User: The target is a WXG100 family type VII secretion protein from Micrococcales, perhaps only one domain of it, and the binder is an 88-residue minibinder.
Target sequence: MSQSYDRSTFYGIDTQATRDGATSMQGNADDLGSMVQDISSLLGEVLWIGPAAQRFKGEWDGSMRPQMQQAADSLQANAAEMRRRADAQDAASA
Starting binder, the first parent sequence: QNVKNRLLNIFSKYEKLAPKIEREIKDLAIRIKKKRDDDDDDDDDDDDDDDDEAIFEILRNIASSVISKLSIFFLRLRRLIRKGIISQ

Computed backbone of the complex, before any changes:
């Protein structure tokens, strides 16, 4: 049966857009990880001592850094799922 | 001291990331929704709705869980920078 015209016109655009979006979201997850690294490296480099420094480092290590790492991991997992669905759709069309 | 400036520079480098991700998710959702609306006149076609709905659900999950966490994170980070420096 001729499948090439209907599927490539309709689904090909969606899988390309989905795959491009997944790639962009993986890059965004990498940028989130880089931000966490930049702040953590700054805190390790600078001589920042005192009650304000201890409060910031406590809030950072205790909640903010792990929460942002969780968000980056979630974004990467969702991007991987988008790519997986686009790949499966392309394989079914071949 | 220079810690405030260095933290503010990192914040400024990445603060646009949250609205960037939000815009990219919305743009992709609009592209998929607009394509779906253009194809509504073909009544005997069922497959398209299931595939589009799965992608829409993934995008909605990213928007509701990731974007909310990013927005709160940047607000907390800004407050911690000001609070930590002022309290010294």
């Amino acid at each position: 049966m001729s499948q090439s015209y209907d599927r490539s016109t309709f689904y090909g655009i969606d899988t390309q857009a989905t795959r491009d979006g997944a790639t962009s979201m993986q890059g965004n997850a990498d940028d989130l990880g880089s931000m966490v690294q930049d702040i953590s490296s700054l805190l390790g480099e600078v001589l920042w001592i005192g009650p304000a420094a201890q409060r910031f480092k406590g809030e950072w290590d205790g909640s903010m850094r792990p929460q942002m790492q969780q968000a980056a991991d979630s974004l990467q997992a969702n991007a991987a799922e988008m790519r997986r669905r686009a790949d499966a759709q392309d394989a079914a069309s071949a | 001291q220079n810690v405030k400036n260095r933290l503010l520079n990192i914040f400024s480098k990445y603060e646009k990331l949250a609205p960037k991700i939000e815009r990219e998710i919305k743009d992709l959702a609009i592209r998929i929704k607009k394509k779906r609306d253009d194809d509504d006149d073909d009544d005997d076609d069922d497959d398209d709705d299931d595939d589009d709905e799965a992608i829409f659900e993934i995008l909605r999950n990213i928007a509701s869980s990731v974007i909310s966490k990013l927005s709160i994170f940047f607000l907390r980070l800004r407050r911690l920078i000001r609070k930590g420096i002022i309290s010294q």
What does the site look like?

Model: It is mostly helical, and it mixes greasy and charged residues. M25, L32, M35, L42, F56, W60 and M64 offer hydrophobic surface, while D31, D38, E45 and E59 add negative charge. A loop from T9 to D14 lies at one edge. The binder answers with two helices joined by a run of aspartates. All the structures and binding effects discussed here are computed by a prediction model that scores interfaces; none is measured.

User: Take D52K first, near the start of the binder's helix 2. What does reversing that charge do?

Model: The replacement is predicted to be advantageous, so K52 is carried forward into the parent sequence. D52 only grazes the target's D14, and K52 makes equally light contact with G12 and I13. Contacts this slight explain little, but removing a negative charge from beside an acidic target residue may help.

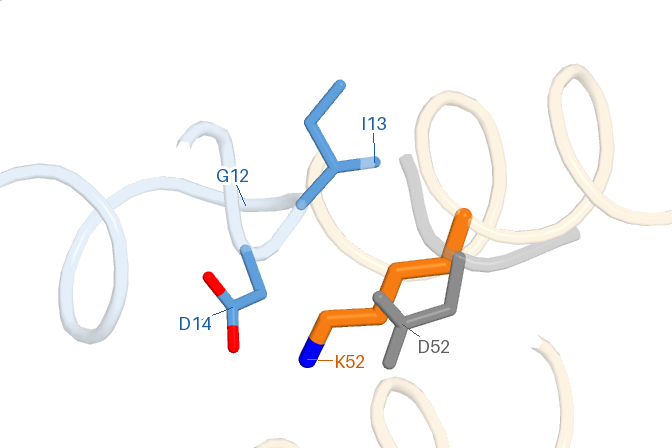
D52K, with the old side chain in gray, the new one in orange and the target's G12, I13 and D14 in blue. Each close-up shows one of several predicted models, with close polar atoms joined by dashes; some don't hold up in repeat predictions, and the text doesn't count them.

User: Next, K13Q/Y14G/I55W. Two replacements are in helix 1 and one is in helix 2.

Model: Together they are predicted to be damaging, and the parent sequence stays as it was. K13 has a salt bridge with the target's D38, and Q13 keeps no lasting contact. Y14 touches D31, S34 and M35 and hydrogen-bonds to D38; G14 has no side chain and merely brushes M35. W55 still meets T18 and R85, trading I13 for M82. The likeliest reason is the lost charge pairing and aromatic contact, though the three effects cannot be separated.

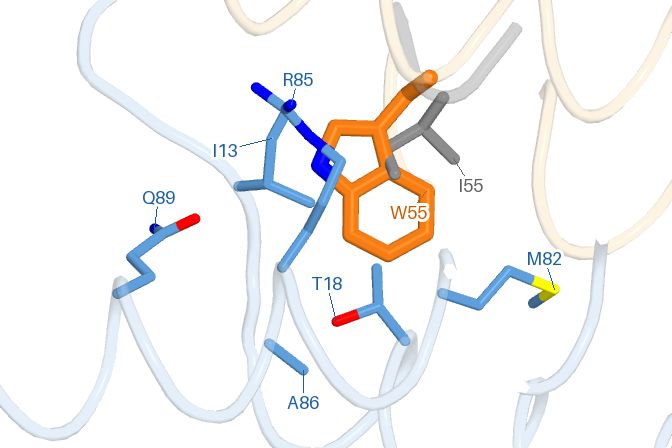
I55W, shown with the target's I13, T18, M82, R85, A86 and Q89.

User: What about I21F alone, in the middle of helix 1?

Model: The modelled interface deteriorates sharply, so I21 stays. In the parent sequence it rests against M25 and N28. F21 keeps N28, swaps M25 for L75, and the whole binder shifts, with V3 losing W48 and A54 losing R85. Phenylalanine is probably too bulky for this spot.

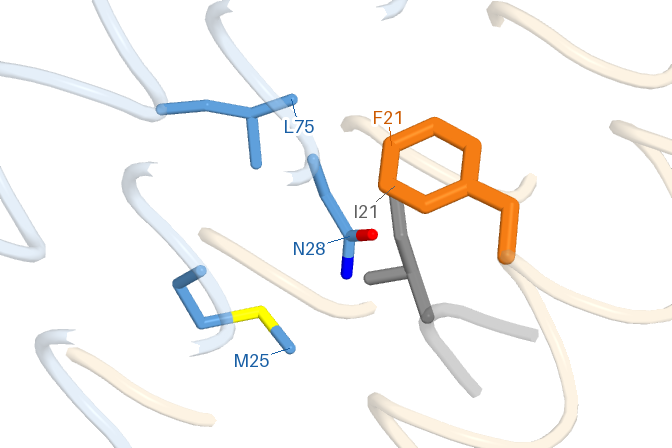
I21F, shown with the target's M25, N28 and L75.

User: Now D38L/S71K/L80F: one replacement at the binder's own D38, and two in helix 2.

Model: This mutant is predicted to be advantageous, and all three replacements join K52 in the parent sequence. Neither L38 nor K71 has lasting contact with the target, as was true of the residues they replace. L80 lies against F56, E59 and M64; F80 keeps the first two and exchanges M64 for R55. Elsewhere, K35 gains a hydrogen bond to the backbone of T9, S65 one to S74, and K69 one to Q70. The larger aromatic ring at 80 may contribute, but the gain belongs to the set.

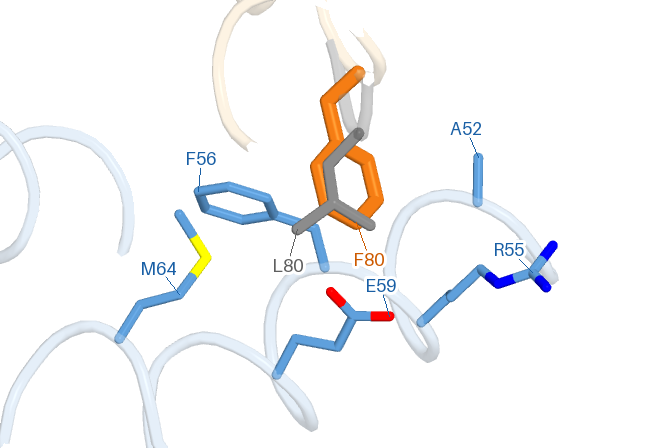
L80F, shown with the target's A52, R55, F56, E59 and M64.

User: On that new parent sequence, how does K35V/D42A/D49L fare? K35 is near the end of helix 1, D42 in the loop and D49 in helix 2.

Model: It is predicted to be tolerated, with no real change, and is not carried forward. K35 bonds to the backbone of T9 and touches F10 and D14, whereas V35 only skims that loop. The other two positions have no lasting target contact before or after. Perhaps the lysine's contacts at this edge are worth little, or another replacement offsets their loss.

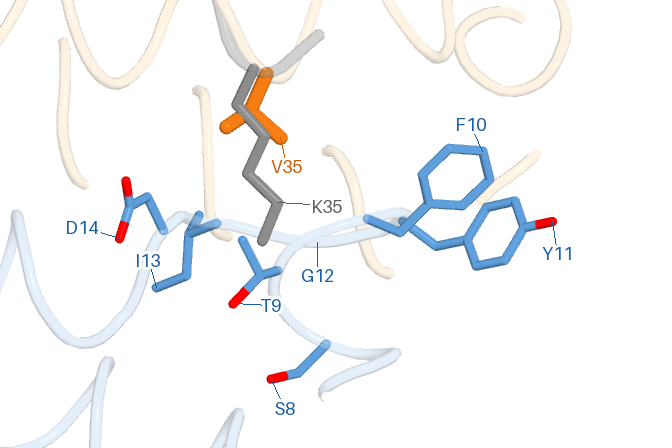
K35V, shown with the target's S8, T9, F10, Y11, G12, I13 and D14.

User: And L7N/N61Y/F74Q, which changes polarity at three places?

Model: This one is predicted to be severely damaging, and the parent sequence is kept. L7 and N7 both sit against L42, but asparagine offers a polar side chain to a greasy neighbour. Y61 gains a hydrogen bond to S74, while Q74 loses the contact F74 has with M35. V3 also lets go of W48, and R6 of L42. Less hydrophobic contact is a plausible cause, with no way to divide the blame.

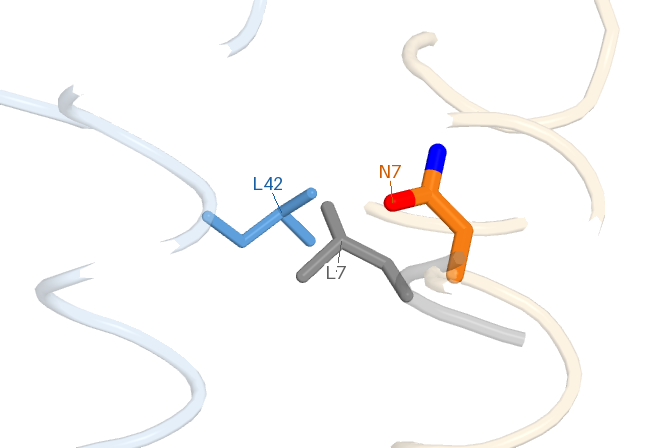
L7N, with the old binder laid onto the new pose and the target's L42 shown.

User: Does Y14F/I21N/D51S do anything? The first two are in helix 1, the third in helix 2.

Model: It is predicted to be highly damaging, and nothing is carried forward. F14 keeps M35 but loses D31, S34 and the hydrogen bond to the target's D38, since phenylalanine lacks tyrosine's hydroxyl. N21 bonds to N28 but gives up M25. S51 only brushes R85, and D51 was hardly more engaged. K13 also loses its salt bridge with D38. The lost polar partners may explain the drop, but the mutant does not show which replacement matters most.

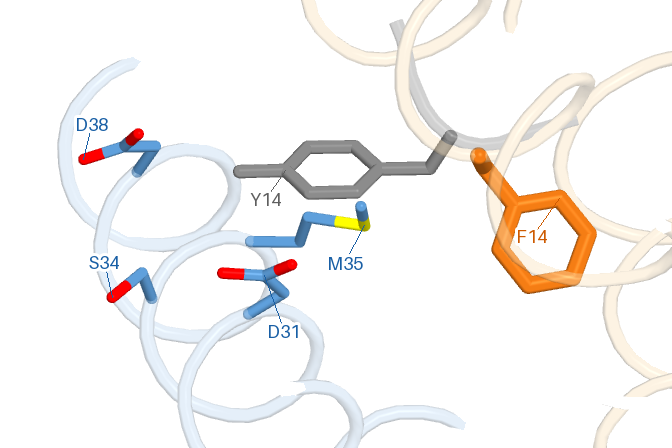
Y14F, shown with the target's D31, S34, M35 and D38.

User: Consider I62P/K69Y/F73G, all in helix 2.

Model: The modelled interface deteriorates badly, so the parent sequence stands. F73 touches M35, W60, M64 and M68; G73 retains only a faint contact with M64. P62 holds N78 and gains S74 but loses M25 and L75. Y69 moves from Q70 to Q67. Proline fits poorly inside a helix and glycine removes a large aromatic side chain, so either could plausibly do harm.

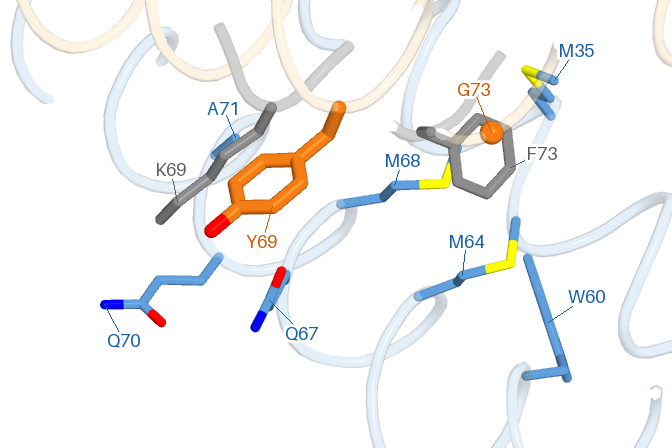
F73G and K69Y, shown with the target's M35, W60, M64, Q67, M68, Q70 and A71.

User: How about I21A/I32T/D39S, which makes three side chains smaller?

Model: It is predicted to be tolerated, level with the parent sequence, which is left unchanged. A21 touches M25 and N28 only lightly, where I21 sits firmly against both. T32 loses a faint contact with T18, and S39 brushes F10 and Y11 just as D39 does. E24 loses its hydrogen bond to S24, while K35 gains one to the backbone of Y11. Position 21 seems to accept a smaller hydrophobic side chain, at least in this company.

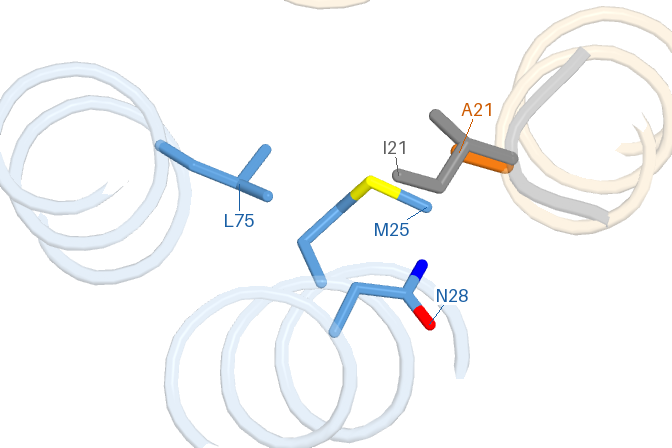
I21A, shown with the target's M25, N28 and L75.

User: Then E24Q/I25L/K69M: two neighbours in helix 1 and one residue in helix 2.

Model: That mutant is predicted to be damaging, and the parent sequence is retained. E24 hydrogen-bonds to S24 and N28; Q24 keeps N28 and touches M25 instead. L25 makes firmer contact with M25 than I25 does. M69 trades a hydrogen bond to Q70 for contact with Q67 and A71. Added greasy contact does not compensate here, and the contacts alone do not settle why.

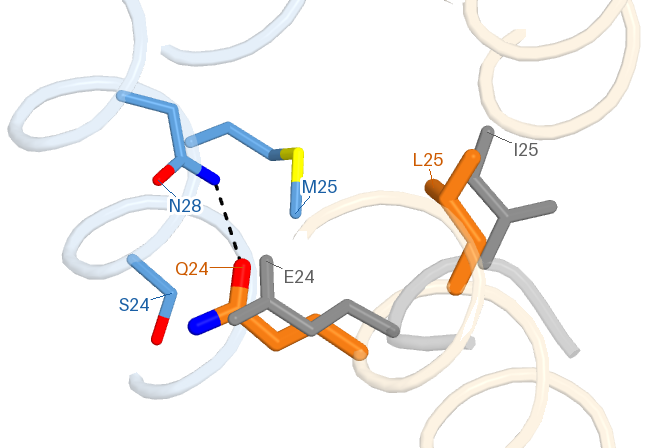
E24Q and I25L, shown with the target's S24, M25 and N28.

User: D39L by itself, in the loop between the helices?

Model: No meaningful change: the replacement is predicted to be tolerated, but it is not adopted. D39 grazes F10 and Y11, while L39 settles against F10. One extra hydrophobic contact at this edge apparently adds little.

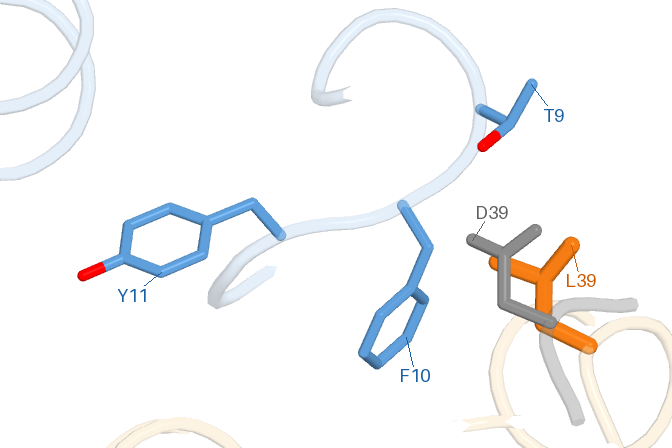
D39L, shown with the target's T9, F10 and Y11.

User: What happens with K13Y/Y14F/F80R, at both ends of the interface?

Model: A large loss is expected, and the parent sequence does not change. Y13 gives up the salt bridge with the target's D38, bonding to D31 and touching M35. F14 meets L32, M35 and I39 but no longer reaches D38. R80 forms a salt bridge with E59 and keeps F56, yet loses R55. Losing both links to D38 may outweigh the new contacts, though the replacements are not tested apart.

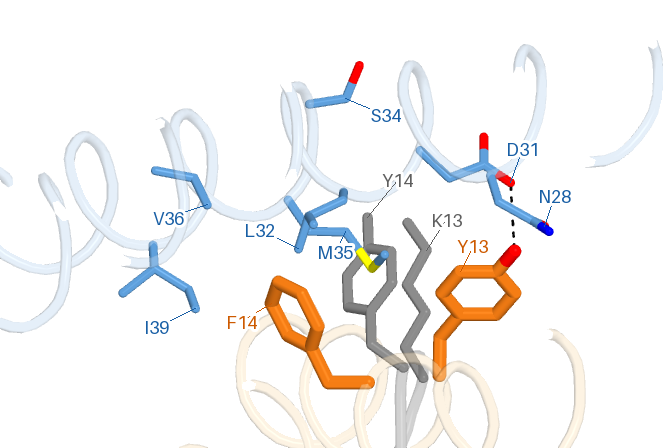
Y14F and K13Y, shown with the target's N28, D31, L32, S34, M35, V36 and I39.

User: And L59N alone, in helix 2?

Model: It is predicted to be very damaging, so L59 stays. L59 has no lasting contact with the target, whereas N59 hydrogen-bonds to both S74 and N78. Even so, the binder shifts, V3 loses W48, and Y14 loses D31 and S34. New hydrogen bonds do not rescue the mutant. Perhaps the greasy leucine supports the binder's own packing, which a polar asparagine would disturb.

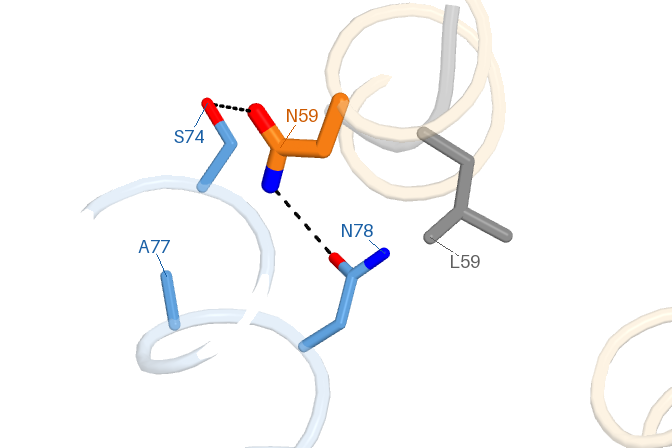
L59N, with the old binder laid onto the new pose and the target's S74, A77 and N78 shown.

User: V3F, near the start of helix 1?

Model: The replacement is predicted to be tolerated, neither better nor worse, and V3 is kept. V3 lies against V46 and W48; F3 holds both and adds L42, L43 and F56. The longer list brings no predicted gain, and the contacts do not say why.

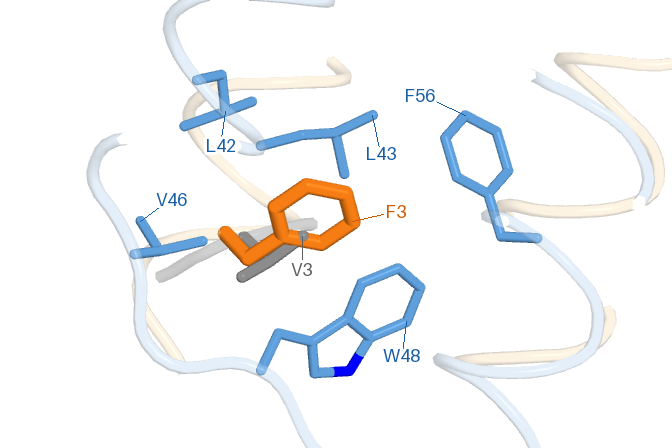
V3F, shown with the target's L42, L43, V46, W48 and F56.

User: Try Q1E/I10A/E24S, at the binder's first residue and two helix 1 positions.

Model: The modelled interface deteriorates greatly, leaving the parent sequence in place. I10 rests against D38 and I39, and A10 has no lasting contact. S24 keeps the bond to the target's S24 but loses N28. Residue 1 has no lasting contact either way. Shrinking a hydrophobic side chain at 10 is a likely contributor, but E24S may be one too.

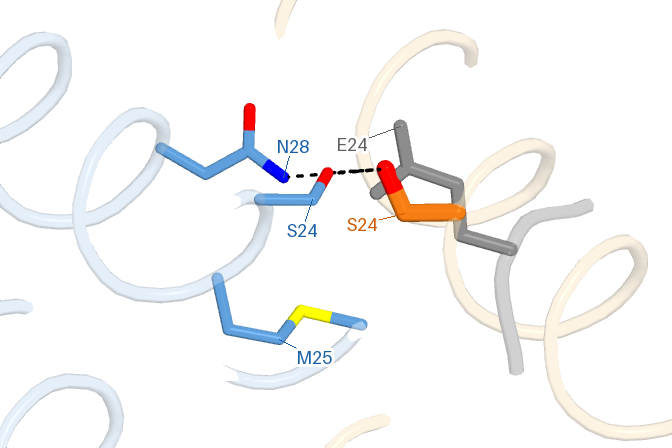
E24S, shown with the target's S24, M25 and N28.

User: K20Q/K35A/F80V, then, with two lysines and the phenylalanine at 80 replaced?

Model: It is predicted to be damaging, and none of it is carried forward. Q20 keeps the hydrogen bond to N28. A35 loses the bond to T9's backbone and the contact with F10, leaving a light touch on D14. V80 holds F56 but drops R55 and E59. The smaller side chain at 80 may cost contact, although the lost lysines could matter as well.

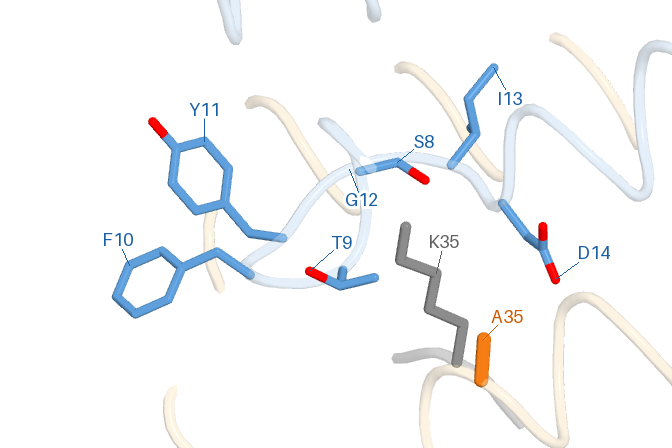
K35A, shown with the target's S8, T9, F10, Y11, G12, I13 and D14.

User: Is I58L, a swap of similar side chains in helix 2, any different from the parent sequence?

Model: Hardly: it is predicted to be tolerated, and I58 remains. L58 keeps E81 and M82 but loses N78. The two side chains are alike in size and greasiness, which probably explains the small effect.

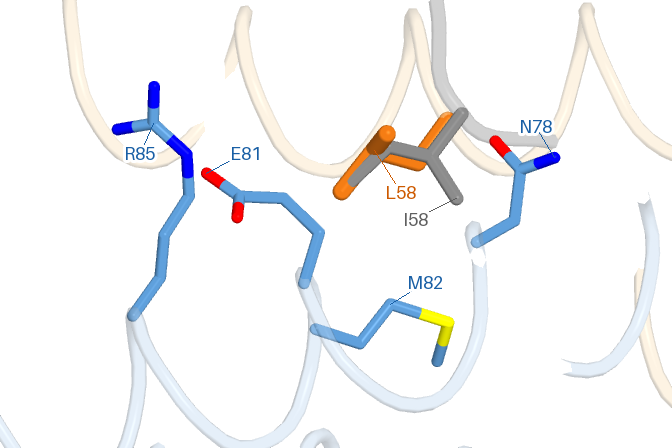
I58L, shown with the target's N78, E81, M82 and R85.

User: K20T/F73W/F80E?

Model: This combination is predicted to be severely damaging, and the parent sequence holds. W73 keeps M64 and M68 and gains Q67, but loses M35 and W60. E80 forms a salt bridge with R55 while facing the like charge of E59, and T20 only grazes N28. Repulsion at 80 is one plausible cause, but the larger ring at 73 may also fit poorly.

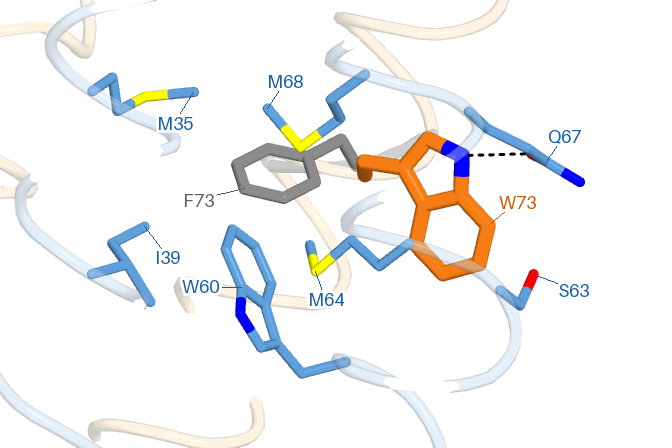
F73W, shown with the target's M35, I39, W60, S63, M64, Q67 and M68.

User: And D51G, early in helix 2?

Model: Predicted to be tolerated, it leaves the modelled interface about as good as before and is not adopted. D51 lightly touches I13, R85 and Q89; G51 keeps only I13. K35 and D48 also lose hydrogen bonds to the backbones of T9 and G12, so this edge appears to have some slack.

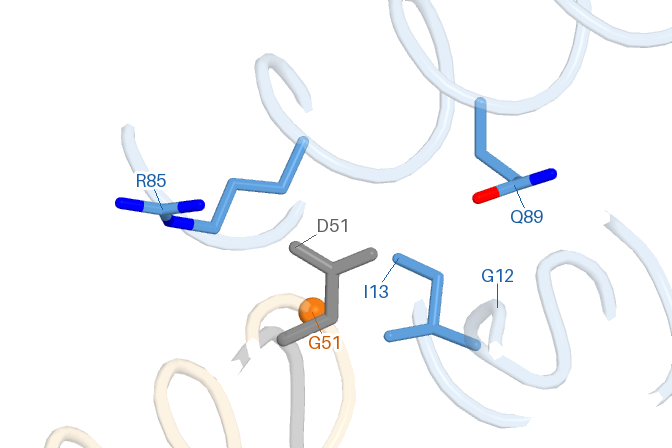
D51G, shown with the target's G12, I13, R85 and Q89.

User: Which sequence comes out best overall?

Model: The parent sequence carrying D52K/D38L/S71K/L80F, which is predicted to be better than the starting binder. Whether it really binds is unknown.
Best sequence: QNVKNRLLNIFSKYEKLAPKIEREIKDLAIRIKKKRDLDDDDDDDDDDDDDKEAIFEILRNIASSVISKLKIFFLRLRRFIRKGIISQ

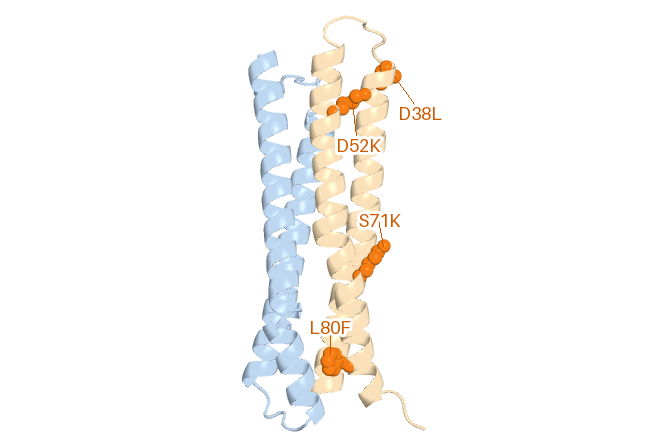
The whole final complex, with the target in pale blue, the binder in pale orange and the side chains that differ from the start as orange spheres.

User: So what does this target want from a binder?

Model: The predictions favor a hydrophobic core with well-placed polar partners. In helix 1, L7 and I10 meet the L42 and I39 region, and the mutants that make them polar or small fare badly, though always alongside other replacements. I21 needs a modest hydrophobic side chain: phenylalanine alone is very damaging, while alanine is tolerated in a combination. K13 and Y14 both engage the target's D38, and every mutant that alters Y14 loses ground, so a positive charge and a tyrosine look worth keeping there. E24 also looks worth keeping, with less certainty.

In helix 2, F73 faces M35, W60, M64 and M68, and both glycine and tryptophan appear in poor mutants. Position 80 seems to favor phenylalanine; valine, arginine and glutamate all occur in losing combinations. L59 should stay greasy despite lacking lasting target contact, since asparagine alone is strongly damaging.

The edge near T9 to D14 is more forgiving. D39L and D51G are each tolerated alone, and D52K helps, so extra negative charge near D14 is best avoided. V3F and I58L are tolerated too, a reminder that more contacts, or different ones, need not mean stronger predicted binding.